# Fitting a minibinder to transcription factor AP-2-alpha

A histidine sits in a loop of this target, beside a helical surface where leucines mix with acidic side chains. The target is transcription factor AP-2-alpha-like isoform X1 from Astyanax mexicanus, possibly just one domain of it. All structures and outcomes here are a structural model's predictions, plausible but untested.

Target sequence: MVESLLKSSNFREKRRYRVSLDEIQRRIGPPEFLSLNGLVSYLRTAKSNKDSLKGELEAAGIIPPPVTRLTSMCSKLTEDEADDLAVDLGKLASRHIDFQSAAETQQSSQDKATDLLKAKSVQEFLGQTKNGLALFMSRYNTVTHGLGPKTFEVSVQILEAYLRQVIRQLTEES

Starting 82-residue minibinder: GDDDEEDRLSRRLKTFVFLVRLIRLLNIIHKKLNKSKSLKDKKKILKEGKKILKKFFKENDEFIPPEATKFIYDDLDDLVDE

Modelled complex:
Amino acid sequence: MVESLLKSSNFREKRRYRVSLDEIQRRIGPPEFLSLNGLVSYLRTAKSNKDSLKGELEAAGIIPPPVTRLTSMCSKLTEDEADDLAVDLGKLASRHIDFQSAAETQQSSQDKATDLLKAKSVQEFLGQTKNGLALFMSRYNTVTHGLGPKTFEVSVQILEAYLRQVIRQLTEES
Amino acid sequence: GDDDEEDRLSRRLKTFVFLVRLIRLLNIIHKKLNKSKSLKDKKKILKEGKKILKKFFKENDEFIPPEATKFIYDDLDDLVDE
């Protein structure tokens, strides 16, 4: 558990967060190459705990590089802010996009059965595409400080919400 | 309602921009320190970097308290001592 460096703001409490072995494995690699000394600082632990930390990492098969290339001090905070931004953007989209009217405008087709099959096929393929792309966003995540993949998720959520409404209307009107 | 949501989004965006700008400054300083070979040059880079950071934190004091900036300065000091 590590405490946030940000001030308590109007909507932001002092935060603590867990640091998993998976996160450490990511940060010892590109672009940060976080060293053992860098990890001590990142975890805000005493330098006297350095040998104990080294032992824990070695037992997990994690060997930090000798010299940190980029600081991770603020990277977690930035990534968490990007996540919070995306959540808020999703809430705004859900509240302010009229999916019902948008779906009604699209439904002028004469063949509802074909349109329903098409909509369900697109819905399934969109889910598959979302999952496939998510596995290859590590570099995009790094260069966008967490914002890129999170806003992509919001855009897909908007499309999924639209498709659900289209399918609902085609089913209800049978 | 909606005004509260817009205000919260605006504040989060400002915080995100502050953090990205801070990361960029820190990365410039780290790269210069890593390229430097003499302790004299490293101490000069560190002094100049801390001066820029001090101004940046003063202009952006709504985002980070002074006691938290100590961790950032200590991290840079440790890099010179490596």
């Amino acid at each position: 558990m590590v405490e946030s460096l940000l001030k308590s703001s109007n909507f932001r409490e002092k935060r603590r967060y867990r640091v998993s072995l998976d996160e450490i494995q990511r940060r010892i690699g590109p672009p940060e190459f976080l060293s053992l000394n860098g990890l001590v600082s990142y975890l805000r632990t005493a330098k006297s705990n350095k040998d104990s930390l080294k032992g824990e990492l070695e037992a997990a098969g994690i060997i930090p590089p000798p010299v940190t290339r980029l600081t991770s001090m603020c990277s977690k905070l930035t990534e968490d802010e990007a996540d919070d931004l995306a959540v808020d953007l999703g809430k705004l989209a859900s509240r302010h996009i009229d999916f019902q009217s948008a779906a009604e405008t699209q439904q002028s087709s004469q063949d509802k059965a074909t349109d329903l099959l098409k909509a369900k096929s697109v819905q399934e393929f969109l889910g598959q595409t979302k999952n496939g792309l998510a596995l290859f966003m590590s570099r995009y995540n790094t260069v966008t400080h967490g914002l890129g993949p999170k806003t992509f998720e919001v855009s897909v959520q908007i499309l999924e919400a639209y498709l659900r409404q289209v399918i609902r209307q085609l089913t209800e009107e049978s | 309602g909606d005004d509260d949501e817009e205000d919260r989004l605006s504040r989060r965006l400002k915080t995100f921009v502050f953090l990205v700008r801070l990361i960029r400054l820190l990365n410039i300083i780290h790269k210069k320190l890593n390229k430097s070979k003499s302790l004299k040059d490293k101490k000069k880079i560190l002094k100049e970097g801390k001066k820029i950071l001090k101004k940046f934190f003063k202009e952006n004091d709504e985002f980070i308290p002074p006691e938290a900036t100590k961790f950032i300065y200590d991290d840079l000091d440790d890099l010179v001592d490596e």

Binder helix 1 runs along the site, placing Phe16, Val20 and Ile23 against that histidine, the target's His145, while helix 3 lies against target Met73. Each mutant is compared with the parent sequence, the best design so far.

## 1. p.Leu13Ala and p.Pro65Ser

Q: What do alanine in helix 1 and serine in a loop do?

A: Predicted affinity holds steady, and the parent sequence stays. Ala13 only grazes target Leu85, and Ser65 similarly loosens contact with target Lys7, so neither original contact seems essential.

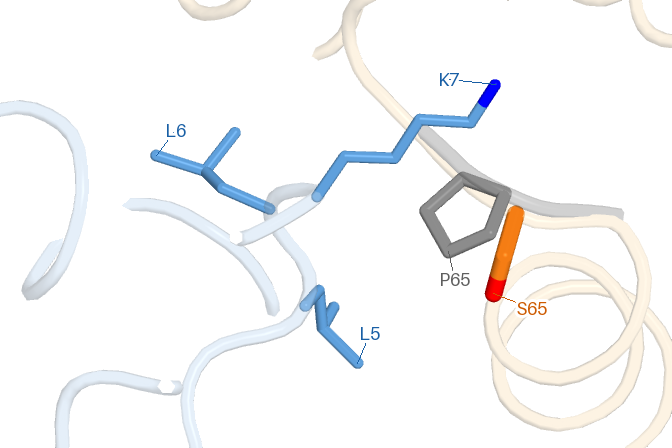
The p.Pro65Ser edit, with the old side chain gray, the new one orange, and target Leu5, Leu6 and Lys7 blue. Dashes in these pictures mark polar contacts in a single prediction; some don't hold up in repeat predictions, and the text doesn't count them.

## 2. p.Leu13Phe and p.Asp61Glu

Q: How do an aromatic ring in helix 1 and a longer acid in helix 2 fare?

A: The pair is predicted to be tolerated, but is not kept. Phe13 rests on target Leu85 as leucine does, and Glu61 gives up an apparently dispensable backbone hydrogen bond to target Lys7.

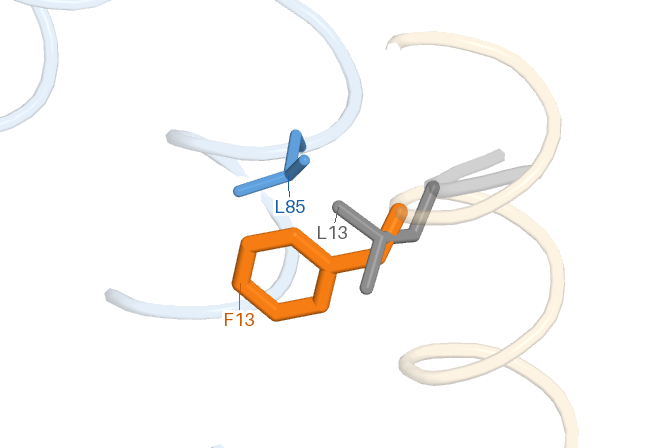
The p.Leu13Phe edit with target Leu85.

## 3. p.Glu5Asp, p.Arg12Tyr and p.Ile23Pro

Q: What follows from these edits along helix 1?

A: Predicted affinity falls sharply, and the mutant is dropped. In the parent sequence, Glu5 pairs with target Arg95, Arg12 with target Asp84 and Asp88, and Ile23 touches target His145. No reliable binding arrangement emerges for the mutant. Proline may disrupt the helix and tyrosine removes a charge, but their effects cannot be separated.

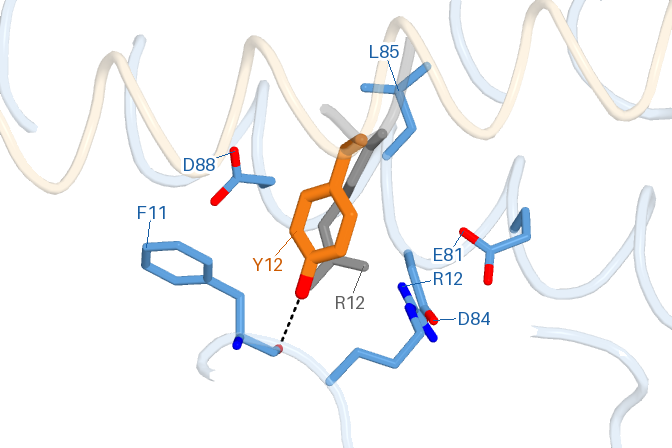
The p.Arg12Tyr edit with target Glu81, Asp84, Leu85 and Asp88.

## 4. p.Asp2His and p.Pro65Ser

Q: What if histidine near the start of helix 1 accompanies the loop serine?

A: Predicted binding is about unchanged, so neither edit is adopted. His2 still touches target Arg95 but lacks aspartate's hydrogen bond to target His96, which seems to matter little. Ser65 only brushes the target.

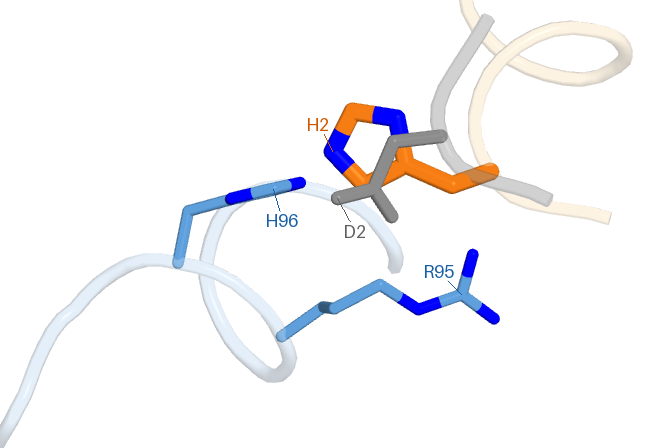
The p.Asp2His edit with target Arg95 and His96.

## 5. p.Phe71Met and p.Glu82Asp

Q: What comes of methionine in helix 3 and a shorter terminal acid?

A: Predicted affinity rises, and this becomes the parent sequence. Flexible Met71 trades target Met73 for Arg44 while keeping target Leu5. Asp82 loses the hydrogen bond to target Asn37. These contacts do not readily explain the gain.

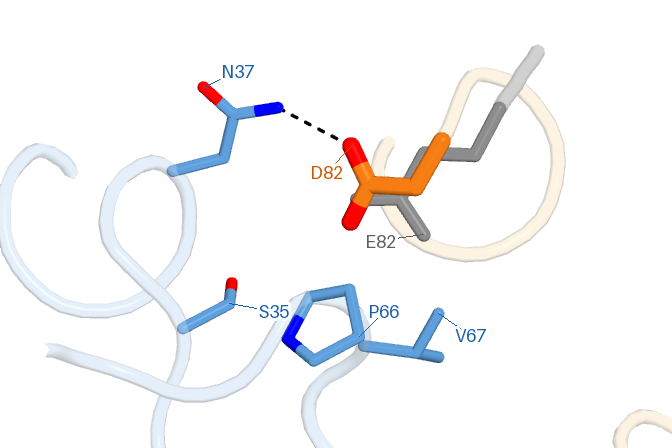
The p.Glu82Asp edit with target Ser35, Asn37, Pro66 and Val67.

## 6. p.Arg12Ala and p.Leu13Met

Q: How does helix 1 respond to these neighboring edits?

A: The mutant is predicted to bind worse and is set aside. Ala12 cannot form arginine's salt bridges to target Asp84 and Asp88, while Met13 still meets target Leu85. Lost charge pairing is a plausible cause, though neither edit is tested alone.

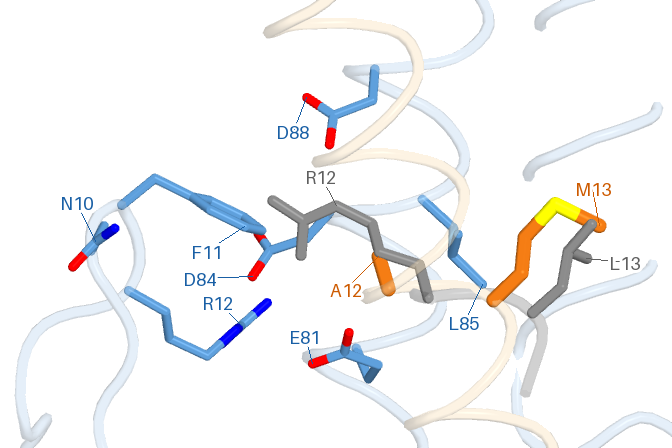
The p.Arg12Ala and p.Leu13Met edits with target Glu81, Asp84, Leu85 and Asp88.

## 7. p.Glu5Lys and p.Ile72Asn

Q: What about a charge reversal in helix 1 and an amide in helix 3?

A: Together they are predicted to be severely damaging and are discarded. The mutant has no dependable modelled placement. Lysine might repel target Arg95, glutamate's partner, and polar asparagine may poorly replace isoleucine against target Cys74.

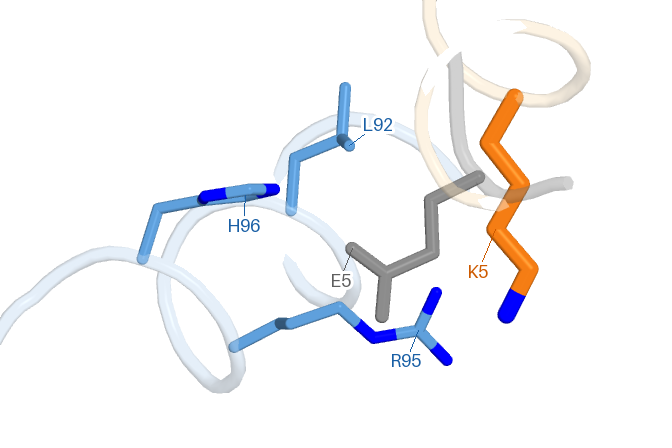
The p.Glu5Lys edit with target Leu92, Arg95 and His96.

## 8. p.Glu5Ser and p.Pro65Tyr

Q: What happens with serine in helix 1 and tyrosine in the loop?

A: Predicted affinity falls, so the parent sequence stands. Ser5 replaces the salt bridge to target Arg95 with a hydrogen bond. Tyr65 spreads beyond target Lys7 onto Leu5, Leu6 and Lys14, but the broader contact yields no net benefit.

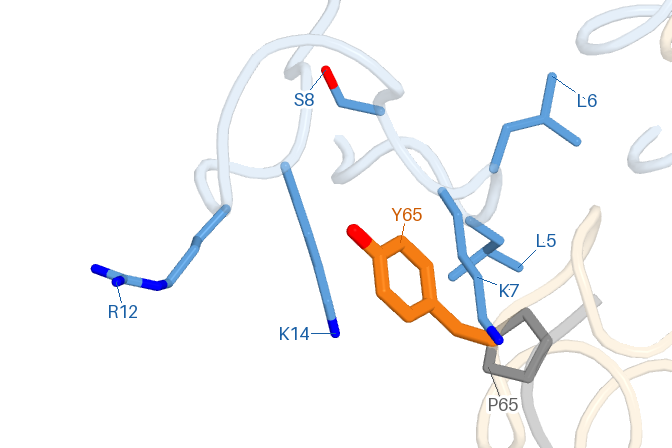
The p.Pro65Tyr edit with target Leu5, Leu6, Lys7 and Lys14.

## 9. p.Ile23Tyr and p.Leu26Val

Q: What if one helix 1 side chain grows while another shrinks?

A: This mutant is predicted to bind better, and both edits carry forward. Tyr23 keeps target Cys74 and His145 and exchanges Thr78 for Ser75. Val26 settles against target Cys74, which leucine only skims. Being a helical turn apart, the large and small residues may fit well together.

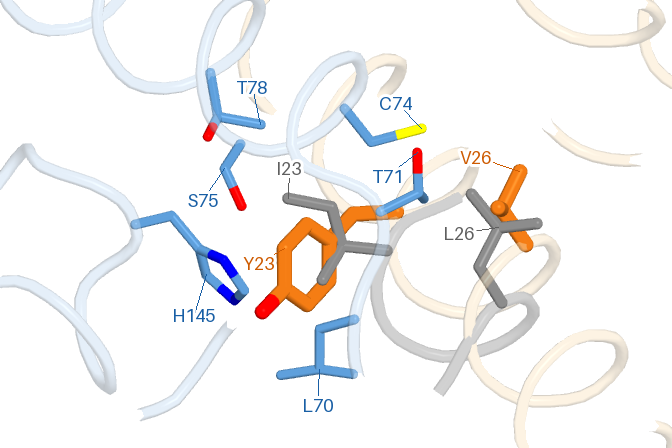
The p.Ile23Tyr and p.Leu26Val edits with target Cys74, Ser75, Thr78 and His145.

## 10. p.His30Val and p.Asp81Gly

Q: How do smaller residues late in helices 1 and 3 fare?

A: They are predicted to be advantageous and join the parent sequence. Val30 still touches target Arg69 but loses histidine's hydrogen bond to its backbone, while Gly81 drops a faint contact with target Lys47. Binder Asn34 gains a hydrogen bond to the target's Thr68 backbone, so the benefit may be indirect.

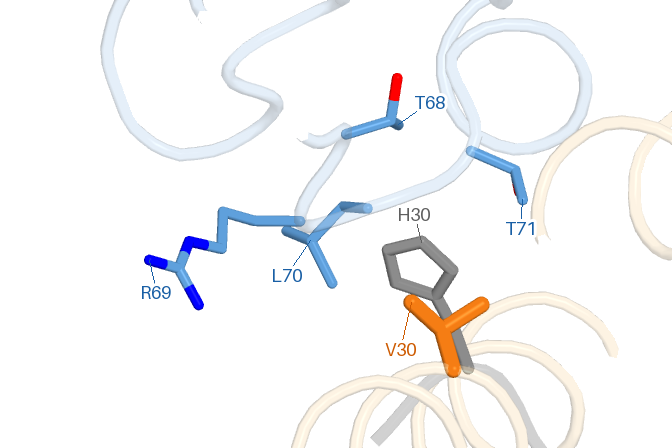
The p.His30Val edit with target Thr68, Arg69, Leu70 and Thr71.

## 11. p.Phe56Glu, p.Asp75Glu and p.Asp78Ala

Q: What does rearranging the acids of helices 2 and 3 do?

A: Predicted affinity rises, and all three edits are kept. Glu75 gives up aspartate's salt bridge to target Arg44 and hydrogen-bonds to target Thr71 and the backbone of Ser72 and Met73, plausibly through its longer reach. Ala78 loses bonds to target Ser41 and Lys47, and position 56 has no lasting target contact before or after.

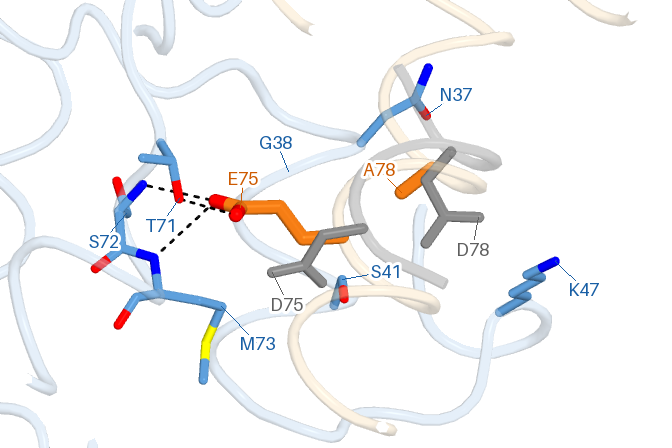
The p.Asp75Glu and p.Asp78Ala edits with target Ser41, Lys47, Thr71, Ser72 and Met73.

## 12. p.Leu9Ala and p.Leu79Val

Q: What follows from trimming leucines in helices 1 and 3?

A: The pair is predicted to be damaging and is left behind. Position 9 remains in light contact with target Leu85 and Leu92, and Val79 keeps target Thr68. However, binder Leu13 and Phe16 both lose target Leu85, suggesting looser packing along helix 1.

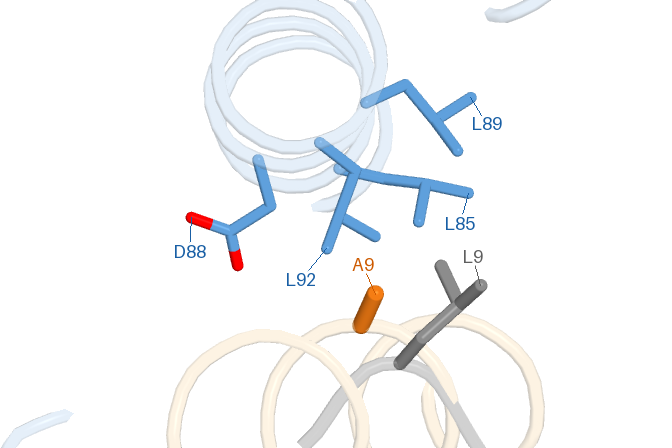
The p.Leu9Ala edit with target Leu85, Asp88, Leu89 and Leu92.

## 13. p.Asp2Glu and p.Glu75Asp

Q: What if a helix 1 acid lengthens and a helix 3 acid shortens?

A: Predicted affinity falls, and neither edit stays. Position 2 still only grazes target His96. Asp75 regains target Arg44 but loses hydrogen bonds to target Thr71 and Ser72, suggesting that reach matters beyond charge.

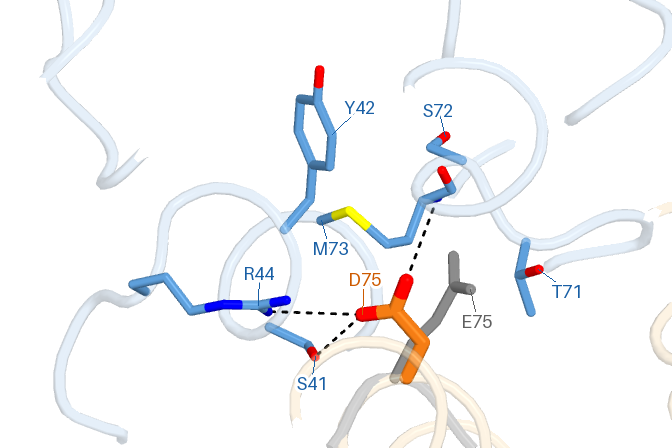
The p.Glu75Asp edit with target Ser41, Arg44, Thr71, Ser72 and Met73.

## 14. p.Asn27Ala and p.Pro65Ser

Q: How does alanine late in helix 1 combine with the loop serine?

A: Predicted affinity hardly moves, leaving the parent sequence in place. Ala27 loses asparagine's hydrogen bond to the target's Thr71 backbone, apparently at little cost. Position 65, by now clear of the target, just brushes its Phe11 as serine.

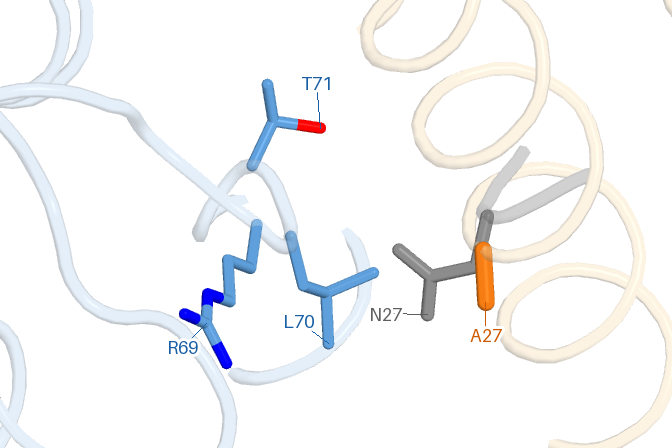
The p.Asn27Ala edit with target Arg69, Leu70 and Thr71.

## 15. p.Arg8Glu and p.Phe16Tyr

Q: What do a reversed charge and an added hydroxyl do in helix 1?

A: The result is predicted to bind worse and is not retained. Glu8 puts negative charge near target Asp88. Tyr16 gains a hydrogen bond to the target's Thr144 backbone but loses target Thr78. Either repulsion or a shifted ring could be responsible.

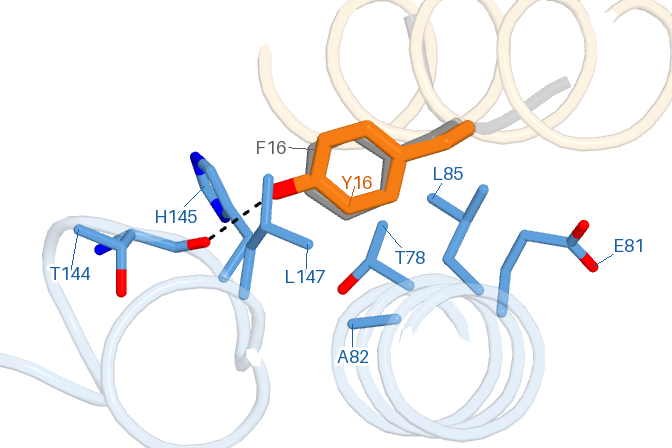
The p.Phe16Tyr edit with target Thr78, Leu85, Thr144, His145 and Leu147.

## 16. p.Asn27Asp and p.Asp74Glu

Q: What about a new acid in helix 1 and a longer one in helix 3?

A: Predicted affinity falls, and the parent sequence remains. Glu74 preserves the salt bridge to target Arg44, while Asp27 loses the bond to the target's Thr71 backbone. Alanine loses that bond too without evident penalty, so the added charge or binder Asp82's lost hydrogen bonds may matter more.

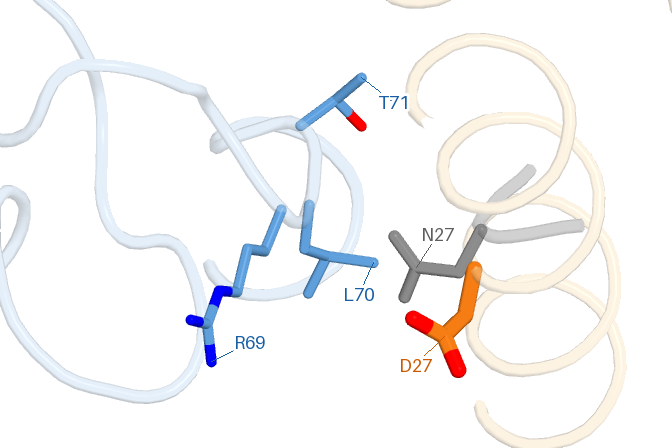
The p.Asn27Asp edit with target Arg69, Leu70 and Thr71.

## 17. p.Asn27Thr and p.Glu75Val

Q: How do branched side chains fare at these helix 1 and helix 3 positions?

A: They are predicted to be damaging and are not adopted. Thr27 keeps target Leu70 but releases target Thr71. Val75 touches that threonine yet cannot make glutamate's side-chain hydrogen bonds, which may contribute to the decline.

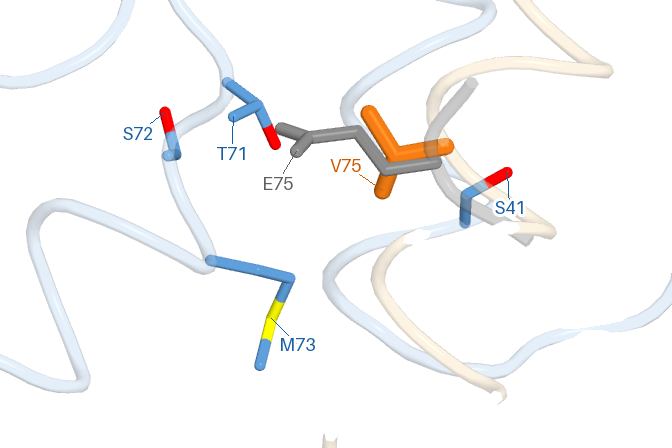
The p.Glu75Val edit with target Ser41, Thr71, Ser72 and Met73.

## What this target wants

The best design is mutant 11, which also carries the edits of mutants 5, 9 and 10. It is predicted to bind far better than the start.

Final sequence: GDDDEEDRLSRRLKTFVFLVRLYRLVNIIVKKLNKSKSLKDKKKILKEGKKILKKEFKENDEFIPPEATKMIYDELDALVGD

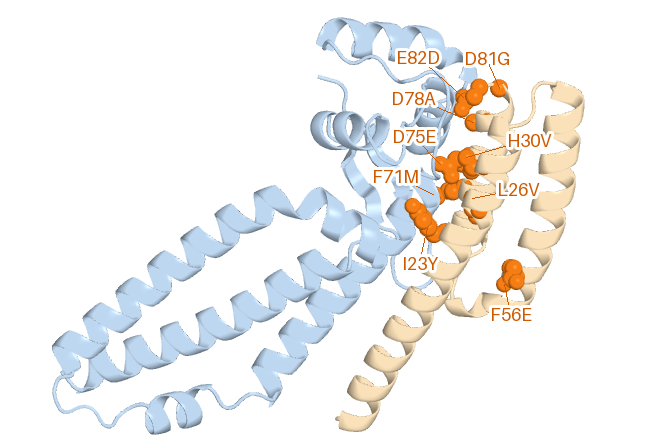
The final complex, with the target pale blue, the binder pale orange and side chains that differ from the start as orange spheres.

The predictions favor a long helix combining matched charges with hydrophobic packing. Binder Glu5 pairs with target Arg95, and binder Arg12 with target Glu81, Asp84 and Asp88. Binder Phe16 and Tyr23 set aromatic rings against target His145, while binder Val26 and Ile72 cover target Cys74. On helix 3, the predictions favor flexible Met71 and a Glu75 long enough to reach the target's backbone at Ser72 and Met73.

Binder positions 2, 13 and 65 accept some substitutions. Because edits always come in groups, individual warnings are inferences, but the predictions disfavor proline within helix 1, losing the charges at binder positions 5 and 12, an acid facing target Asp88, a polar residue at binder position 72, and shortening binder Glu75.